# Designing a minibinder for a DUF1064 domain-containing protein

This site on a DUF1064 domain-containing protein from Planctomycetia mixes nonpolar side chains with acidic and basic ones across strands, loops and helical surface. A binder must cover the oily groups while leaving the charged ones with partners or access to water.

Target sequence: MNATEKRFEQNVLWTLKAAGEVKSWRYEAVKFRLANNTFYTPDFMVNRADGLVEFVDVKGSGGWEQHTRIKIKVCAEQYPEFVFAGYTEARGSRNRGEFNREEF

Starting minibinder, 81 residues: MEEEKKELIKELKESIAKGEEILKKDPSKRGELKEREVEIEDDDGEPITLRFRNQNPKPNVEIDENGDVVIEPEAPIEAIR

The predicted pose of the binder on its target:
Amino acid sequence: MNATEKRFEQNVLWTLKAAGEVKSWRYEAVKFRLANNTFYTPDFMVNRADGLVEFVDVKGSGGWEQHTRIKIKVCAEQYPEFVFAGYTEARGSRNRGEFNREEF
Amino acid sequence: MEEEKKELIKELKESIAKGEEILKKDPSKRGELKEREVEIEDDDGEPITLRFRNQNPKPNVEIDENGDVVIEPEAPIEAIR
Repeated sequence: MNATEKRFEQNVLWTLKAAGEVKSWRYEAVKFRLANNTFYTPDFMVNRADGLVEFVDVKGSGGWEQHTRIKIKVCAEQYPEFVFAGYTEARGSRNRGEFNREEF
Repeated sequence: MEEEKKELIKELKESIAKGEEILKKDPSKRGELKEREVEIEDDDGEPITLRFRNQNPKPNVEIDENGDVVIEPEAPIEAIR
């Protein structure tokens, strides 16, 4: 787990758990097969209070590579039973630890 | 099977069932199901085209030969090279 993912866990996941919106989470627990040699492994599997699982990918201020974003979008369309979201850390050292959520 | 993975699979199956329940009650949360193609790179960096079917199959939860928990569609996504 890298430093950005640790900040996300501490600042977002624990906050949501304290607020009763998230029950628990797992780090890199599941991989999705898109094709024979093509996988997507979310950074976090998040158990939401509403009973749904949300798969989360966490990135620094540079964002995702185009191929990674496409994989997440494929999963989101293929599995409407789950939620897929990406969190990007805000730019600048003063905003470190702040994340912006995008749902796919 | 390890106890941790048994719990993980249970969590996934419960969530899948909940998601299906919500989709049945509110069909507006379903995306439009269309056959289409998406260009991506496989894990070796080779270009491939994924072909989606008209229906999204039920997600299938499996443990692979390495013990990893894998989710894939019940009917395979067609990859075209």

All structures, and all verdicts on whether binding strengthens, weakens or holds, are computed rather than measured. Each variant is built on the incumbent, the best design so far, and its replacements carry forward only if it comes out ahead. Target residues are labelled as such; all others belong to the binder.

## 1. E11Y/I77M

What follows from tyrosine in the first helix and methionine in a loop?

Prediction: Modelled affinity stays about level, so the starting design remains the incumbent. E11 forms a salt bridge with target R26 and a hydrogen bond with target N47. Y11 instead lies against target M45, N47 and V53, perhaps an even trade. M77 keeps the contacts with target L34 and Q78 and adds target V74.

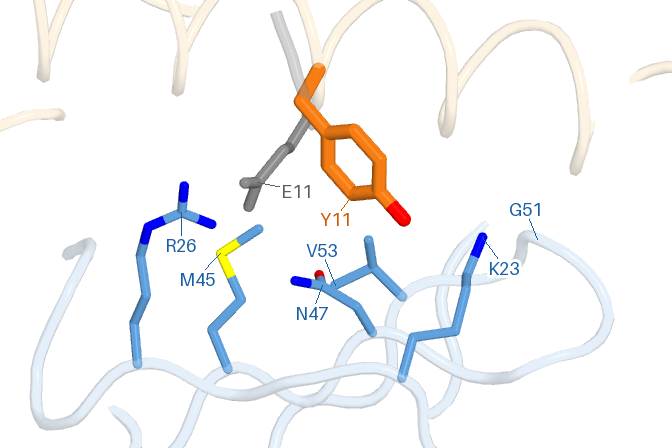
E11Y with target R26, M45, N47 and V53, showing the old side chain in gray, the new in orange and target residues in blue. In every panel, a dashed line is a polar contact in that particular model; the description keeps to bonds found in a majority of the models.

## 2. D43Q/F52N

How do amides fare in place of an acid and an aromatic ring?

Prediction: They are expected to hurt. D43 hydrogen-bonds to the backbone of target N37 and F39 and pairs with target K71, whereas Q43 only grazes target N37. N52 gives up the ring's packing against target V74 and Q78. Either loss could be responsible.

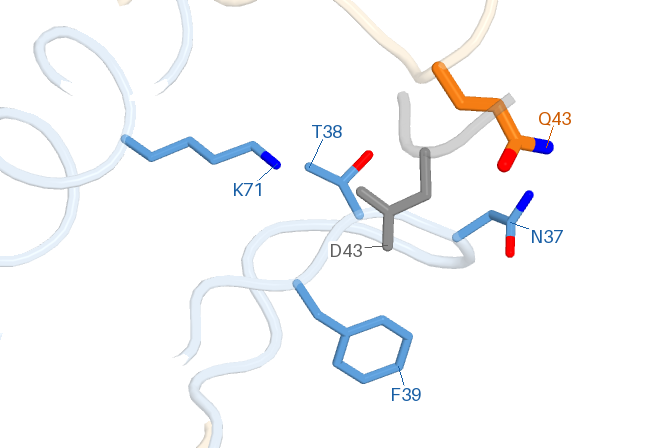
D43Q with target N37, T38, F39 and K71.

## 3. D44E/P59L

What about a longer loop acid and leucine in the third strand?

Prediction: Computed binding hardly moves. E44 loses the hydrogen bond to target N37, suggesting that this bond is dispensable. L59 stays against target Y79 and exchanges target E81 for target F82.

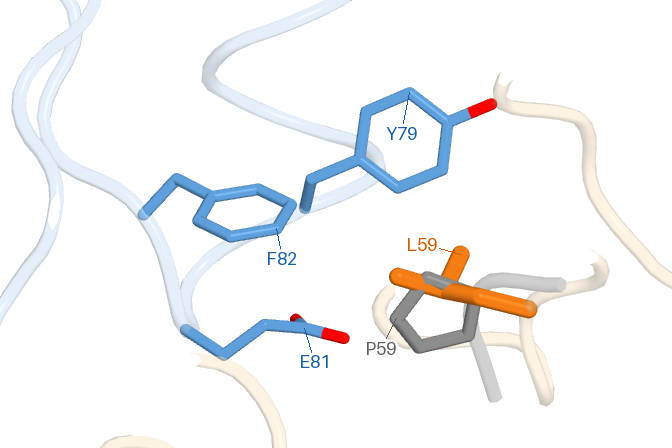
P59L with target Y79, E81 and F82.

## 4. L12K/P73L

What happens with lysine in the first helix and leucine in the fourth strand?

Prediction: Predicted affinity falls, and the binder sits differently. L12 rests on target V30, M45 and F82, while K12 hydrogen-bonds to the backbone of target P80 and F82. The nonpolar patch may reject a charge, although L73, now against target Q78 and Y79, could also drive the shift.

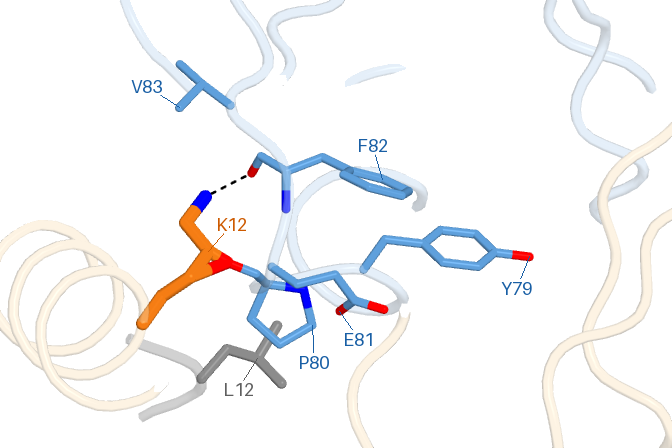
L12K with target P80, E81 and F82, the old binder overlaid on the new pose.

## 5. F52Y/D68E

Do an added hydroxyl and a lengthened acid matter?

Prediction: The pair is predicted to stabilize the complex, and both replacements carry forward. Y52 retains the packing against target V74 and Q78 and adds a hydrogen bond to target E77. E68 simply preserves the salt bridge with target K31, so tyrosine is the likelier contributor, though it is not tested alone.

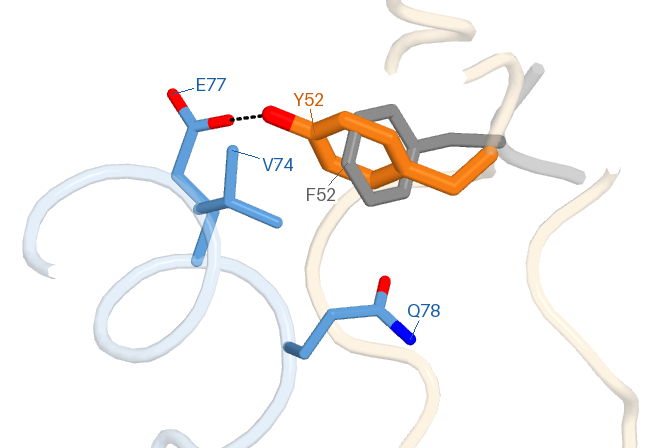
F52Y with target V74, E77 and Q78.

## 6. Q55L/P73V

How does the incumbent respond to two branched nonpolar residues?

Prediction: The computed result is a near tie. L55 loses a backbone hydrogen bond with target E77, while V73 gains one with target Y79 and nestles against it. The effects may cancel.

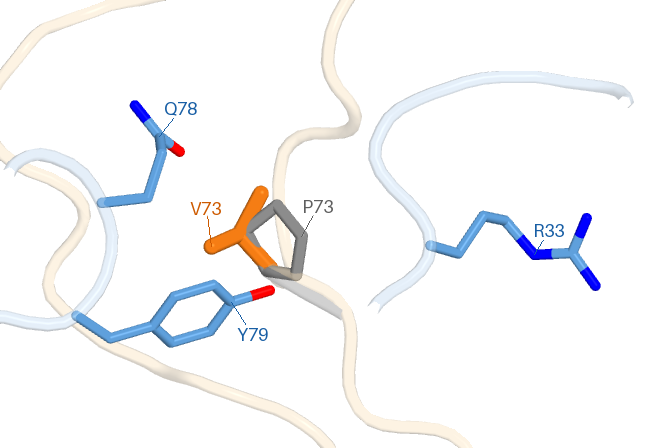
P73V with target R33, Q78 and Y79.

## 7. E2S/P59A

What do smaller residues do near the N-terminus and in the third strand?

Prediction: Predicted affinity rises, making this variant the incumbent. Position 2 has no lasting target contact before or after. A59 keeps the contact with target Y79 but drops that with target E81. The contacts do not explain the gain.

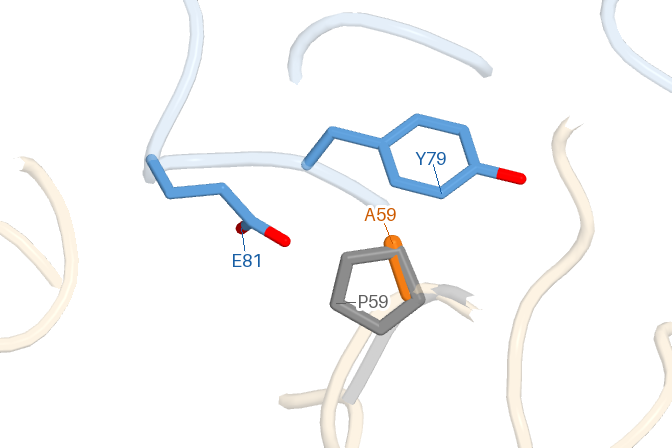
P59A with target Y79 and E81.

## 8. E7K/K29R

Does a charge reversal, joined by a swap of basic residues, shift the balance?

Prediction: Binding is expected to stay much the same. K7 brings a positive charge near target R26, which E7 only skims, and R29 brushes target P80 and V83. Both positions seem peripheral.

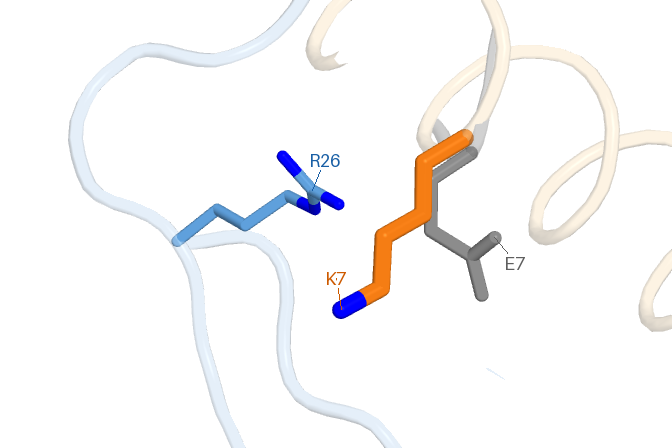
E7K with target R26.

## 9. G19S/R30D/L50W

What comes of combining serine, a reversed loop charge and tryptophan?

Prediction: This variant comes out far behind in the prediction. S19 presses on target E81, D30 loses a faint contact with target P80, and W50 extends leucine's contact with target L34 to target A35. Elsewhere, R53 and N56 lose interactions with target Q78. Tryptophan's bulk may displace them, but its effect is not isolated.

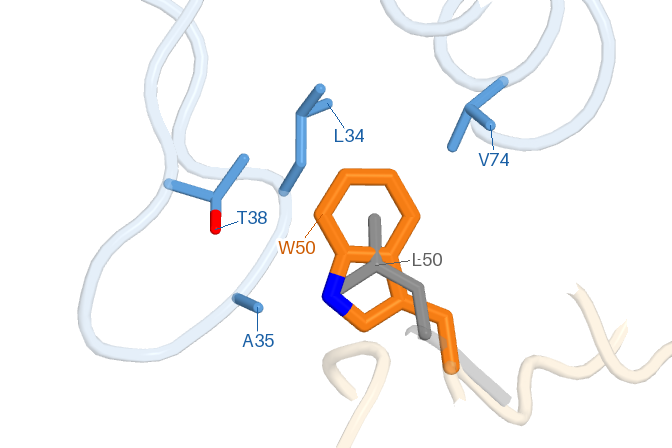
L50W with target L34, A35, T38 and V74.

## 10. P57G/E72S/A75R

How do two loop replacements and serine in the fourth strand fare?

Prediction: They are expected to help, and all three join the incumbent. S72 gives up a salt bridge with target R33, while positions 57 and 75 remain without persistent target contacts. I40 gains packing against target K71, but the cause of the improvement is unclear.

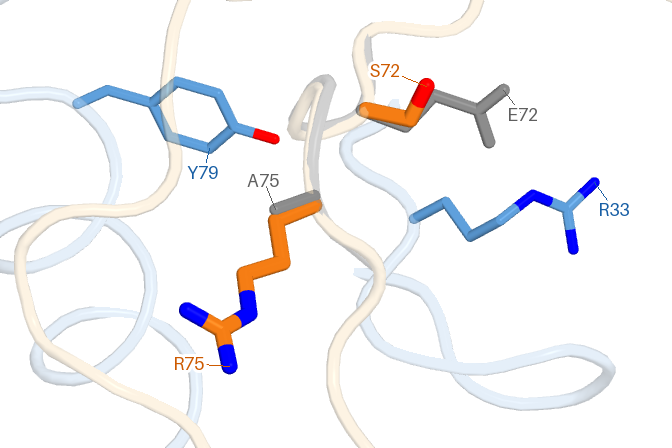
E72S/A75R with target R33 and Y79.

## 11. E7K/G19D

What if the first helix receives both a lysine and an aspartate?

Prediction: Modelled affinity falls. K7 only grazes target R26, but D19 lies against target E81, and S15, K18 and I22 lose contacts along target G51 to V53. Since E7K was tolerated in variant 8, repulsion between the two acids is a plausible cause.

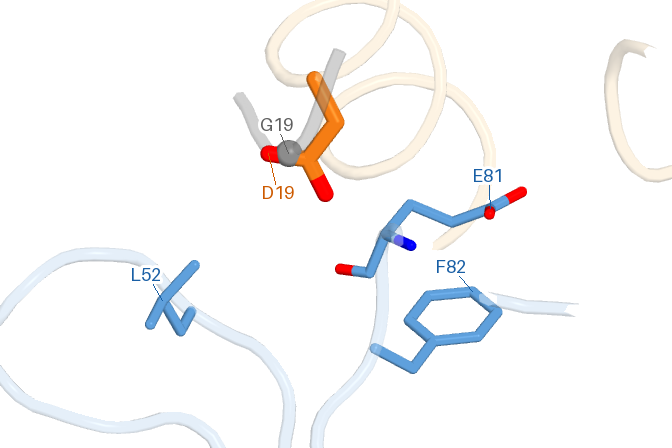
G19D with target L52, E81 and F82.

## 12. E41L/E68Q

What is the effect of removing two negative charges?

Prediction: Computed affinity is essentially unchanged. L41 loses the backbone hydrogen bond and close packing with target H67. Q68 still rests against target K31 without the salt bridge. Neither acid appears essential.

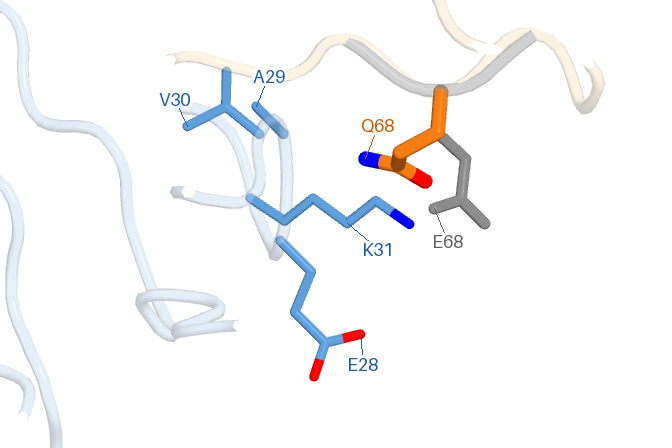
E68Q with target A29, V30 and K31.

## 13. E7W/I71F

How does the interface respond to two new aromatic residues?

Prediction: They are predicted to destabilize the complex severely. W7, like E7, scarcely reaches target R26. F71 keeps isoleucine's backbone bonds with target K31 and R33 and its packing against target V30, F32 and Y79, adding target F82. L8 loses target V30. The ring at 71 may crowd this patch, though W7 could share the blame.

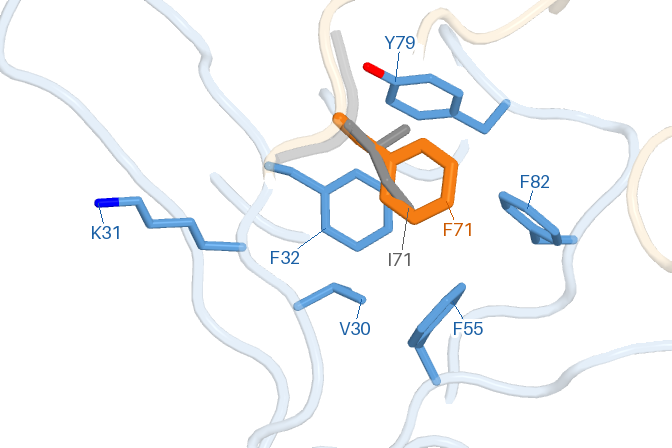
I71F with target V30, F32, Y79 and F82.

## 14. L12H/N56K

What do histidine in the first helix and lysine in a loop bring?

Prediction: Predicted affinity falls sharply. H12 contacts target V30 as well as target M45, but nearby E11 and S15 lose their hydrogen bonds to target N47 and V53. K56 abandons asparagine's hydrogen bond and packing with target Q78. Together with variant 4, this suggests that polar residues suit position 12 poorly, although both variants carry a second replacement.

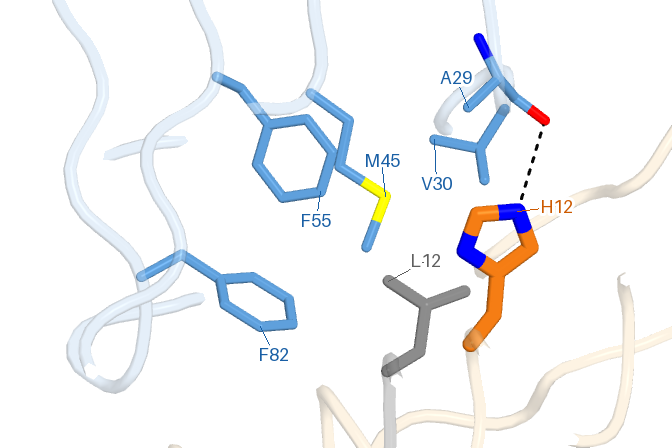
L12H with target V30, M45, F55 and F82.

## 15. S15Y/I40V

What results from enlarging one side chain and trimming another?

Prediction: The variant roughly matches the incumbent in the model. Y15 trades serine's hydrogen bond to the backbone of target V53 for one to target N47 and reaches target M45, so there appears to be room for a ring. V40 covers target I70 and K71 as isoleucine does.

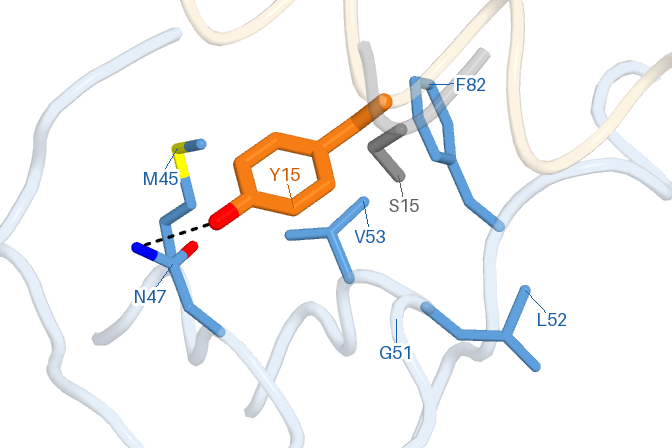
S15Y with target M45, N47 and V53.

## 16. G19H/D42S

How do histidine for glycine and serine for aspartate compare?

Prediction: Little change in binding is expected. H19 lies against target P80 and E81, taking over from L23, and hydrogen-bonds to the backbone of target P80. Position 42 stays at the fringe of target N37 and T38. Size alone at position 19 therefore seems unlikely to explain variants 9 and 11.

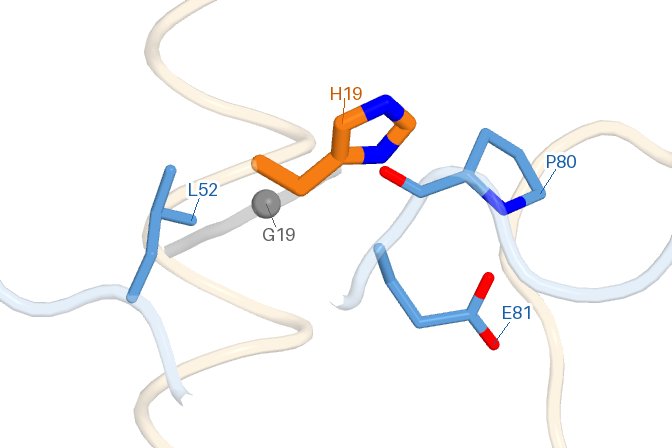
G19H with target L52, P80 and E81.

## 17. E41D/A59R

What follows from a shorter acid and arginine in the third strand?

Prediction: The pair comes out behind in the prediction. R59 gains a salt bridge with target E81 and a hydrogen bond to the backbone of target Q78, yet N56 and S15 lose their hydrogen bonds to the target. D41 loses target H67. Weakening that contact was tolerated in variant 12, so arginine may be disturbing more than it adds.

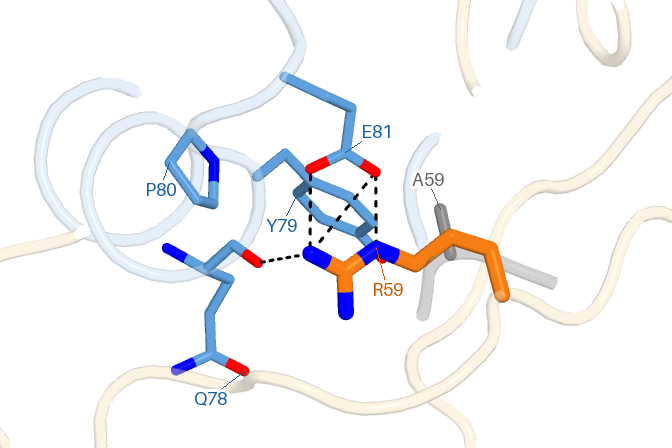
A59R with target Q78, Y79 and E81.

## 18. R30K/E39L

Do lysine in a loop and leucine in the first strand make a difference?

Prediction: Modelled binding holds about steady, and the incumbent stays. K30 skims target P80 as arginine does. L39 keeps a glancing contact with target I70 and loses one with target H67, probably too faint to matter.

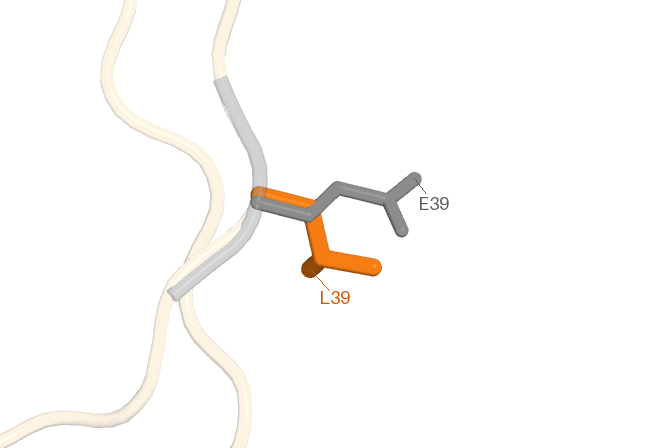
E39L, with no target residue near enough to be drawn.

## The resulting design

The best design is variant 10, which carries E2S/F52Y/P57G/P59A/D68E/E72S/A75R. It comes out far ahead of the start in the prediction, and its interface is modelled with confidence.

Final sequence: MSEEKKELIKELKESIAKGEEILKKDPSKRGELKEREVEIEDDDGEPITLRYRNQNGKANVEIDENGEVVISPERPIEAIR

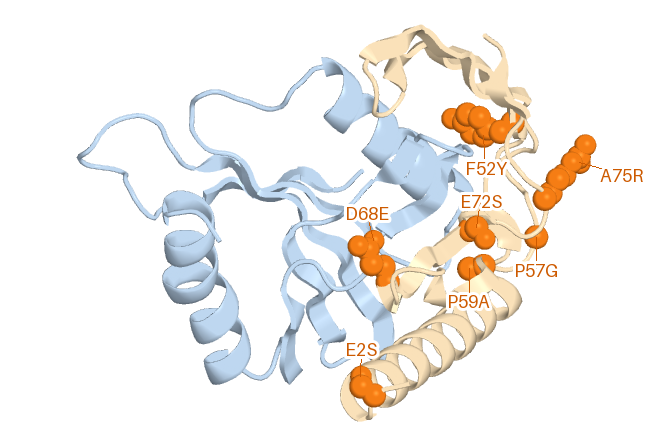
The final complex, with the target in pale blue, the binder in pale orange and side chains that differ from the start as orange spheres.

## What this target wants from a binder

The predictions favor a binder strand that pairs through V69 and I71 with the backbone of target K31 and R33. Aliphatic side chains at 8, 12 and 71 cover the nonpolar surface around target V30, F32, M45 and Y79, while L50 and I77 cover target L34.

The favored design also has tyrosine at 52 to pack and hydrogen-bond along target V74, E77 and Q78, aspartate at 43 facing target K71, asparagine at 56 against target Q78, and a small residue at 59. The salt bridges from positions 11, 68 and 72 appear dispensable.

Because replacements are tested in groups, the warnings are inferences. The predictions argue against polar residues at 12, an acid at 19, amides at 43 and 52, arginine at 59, and bulky aromatic rings at 50 or 71, even where those rings add contacts.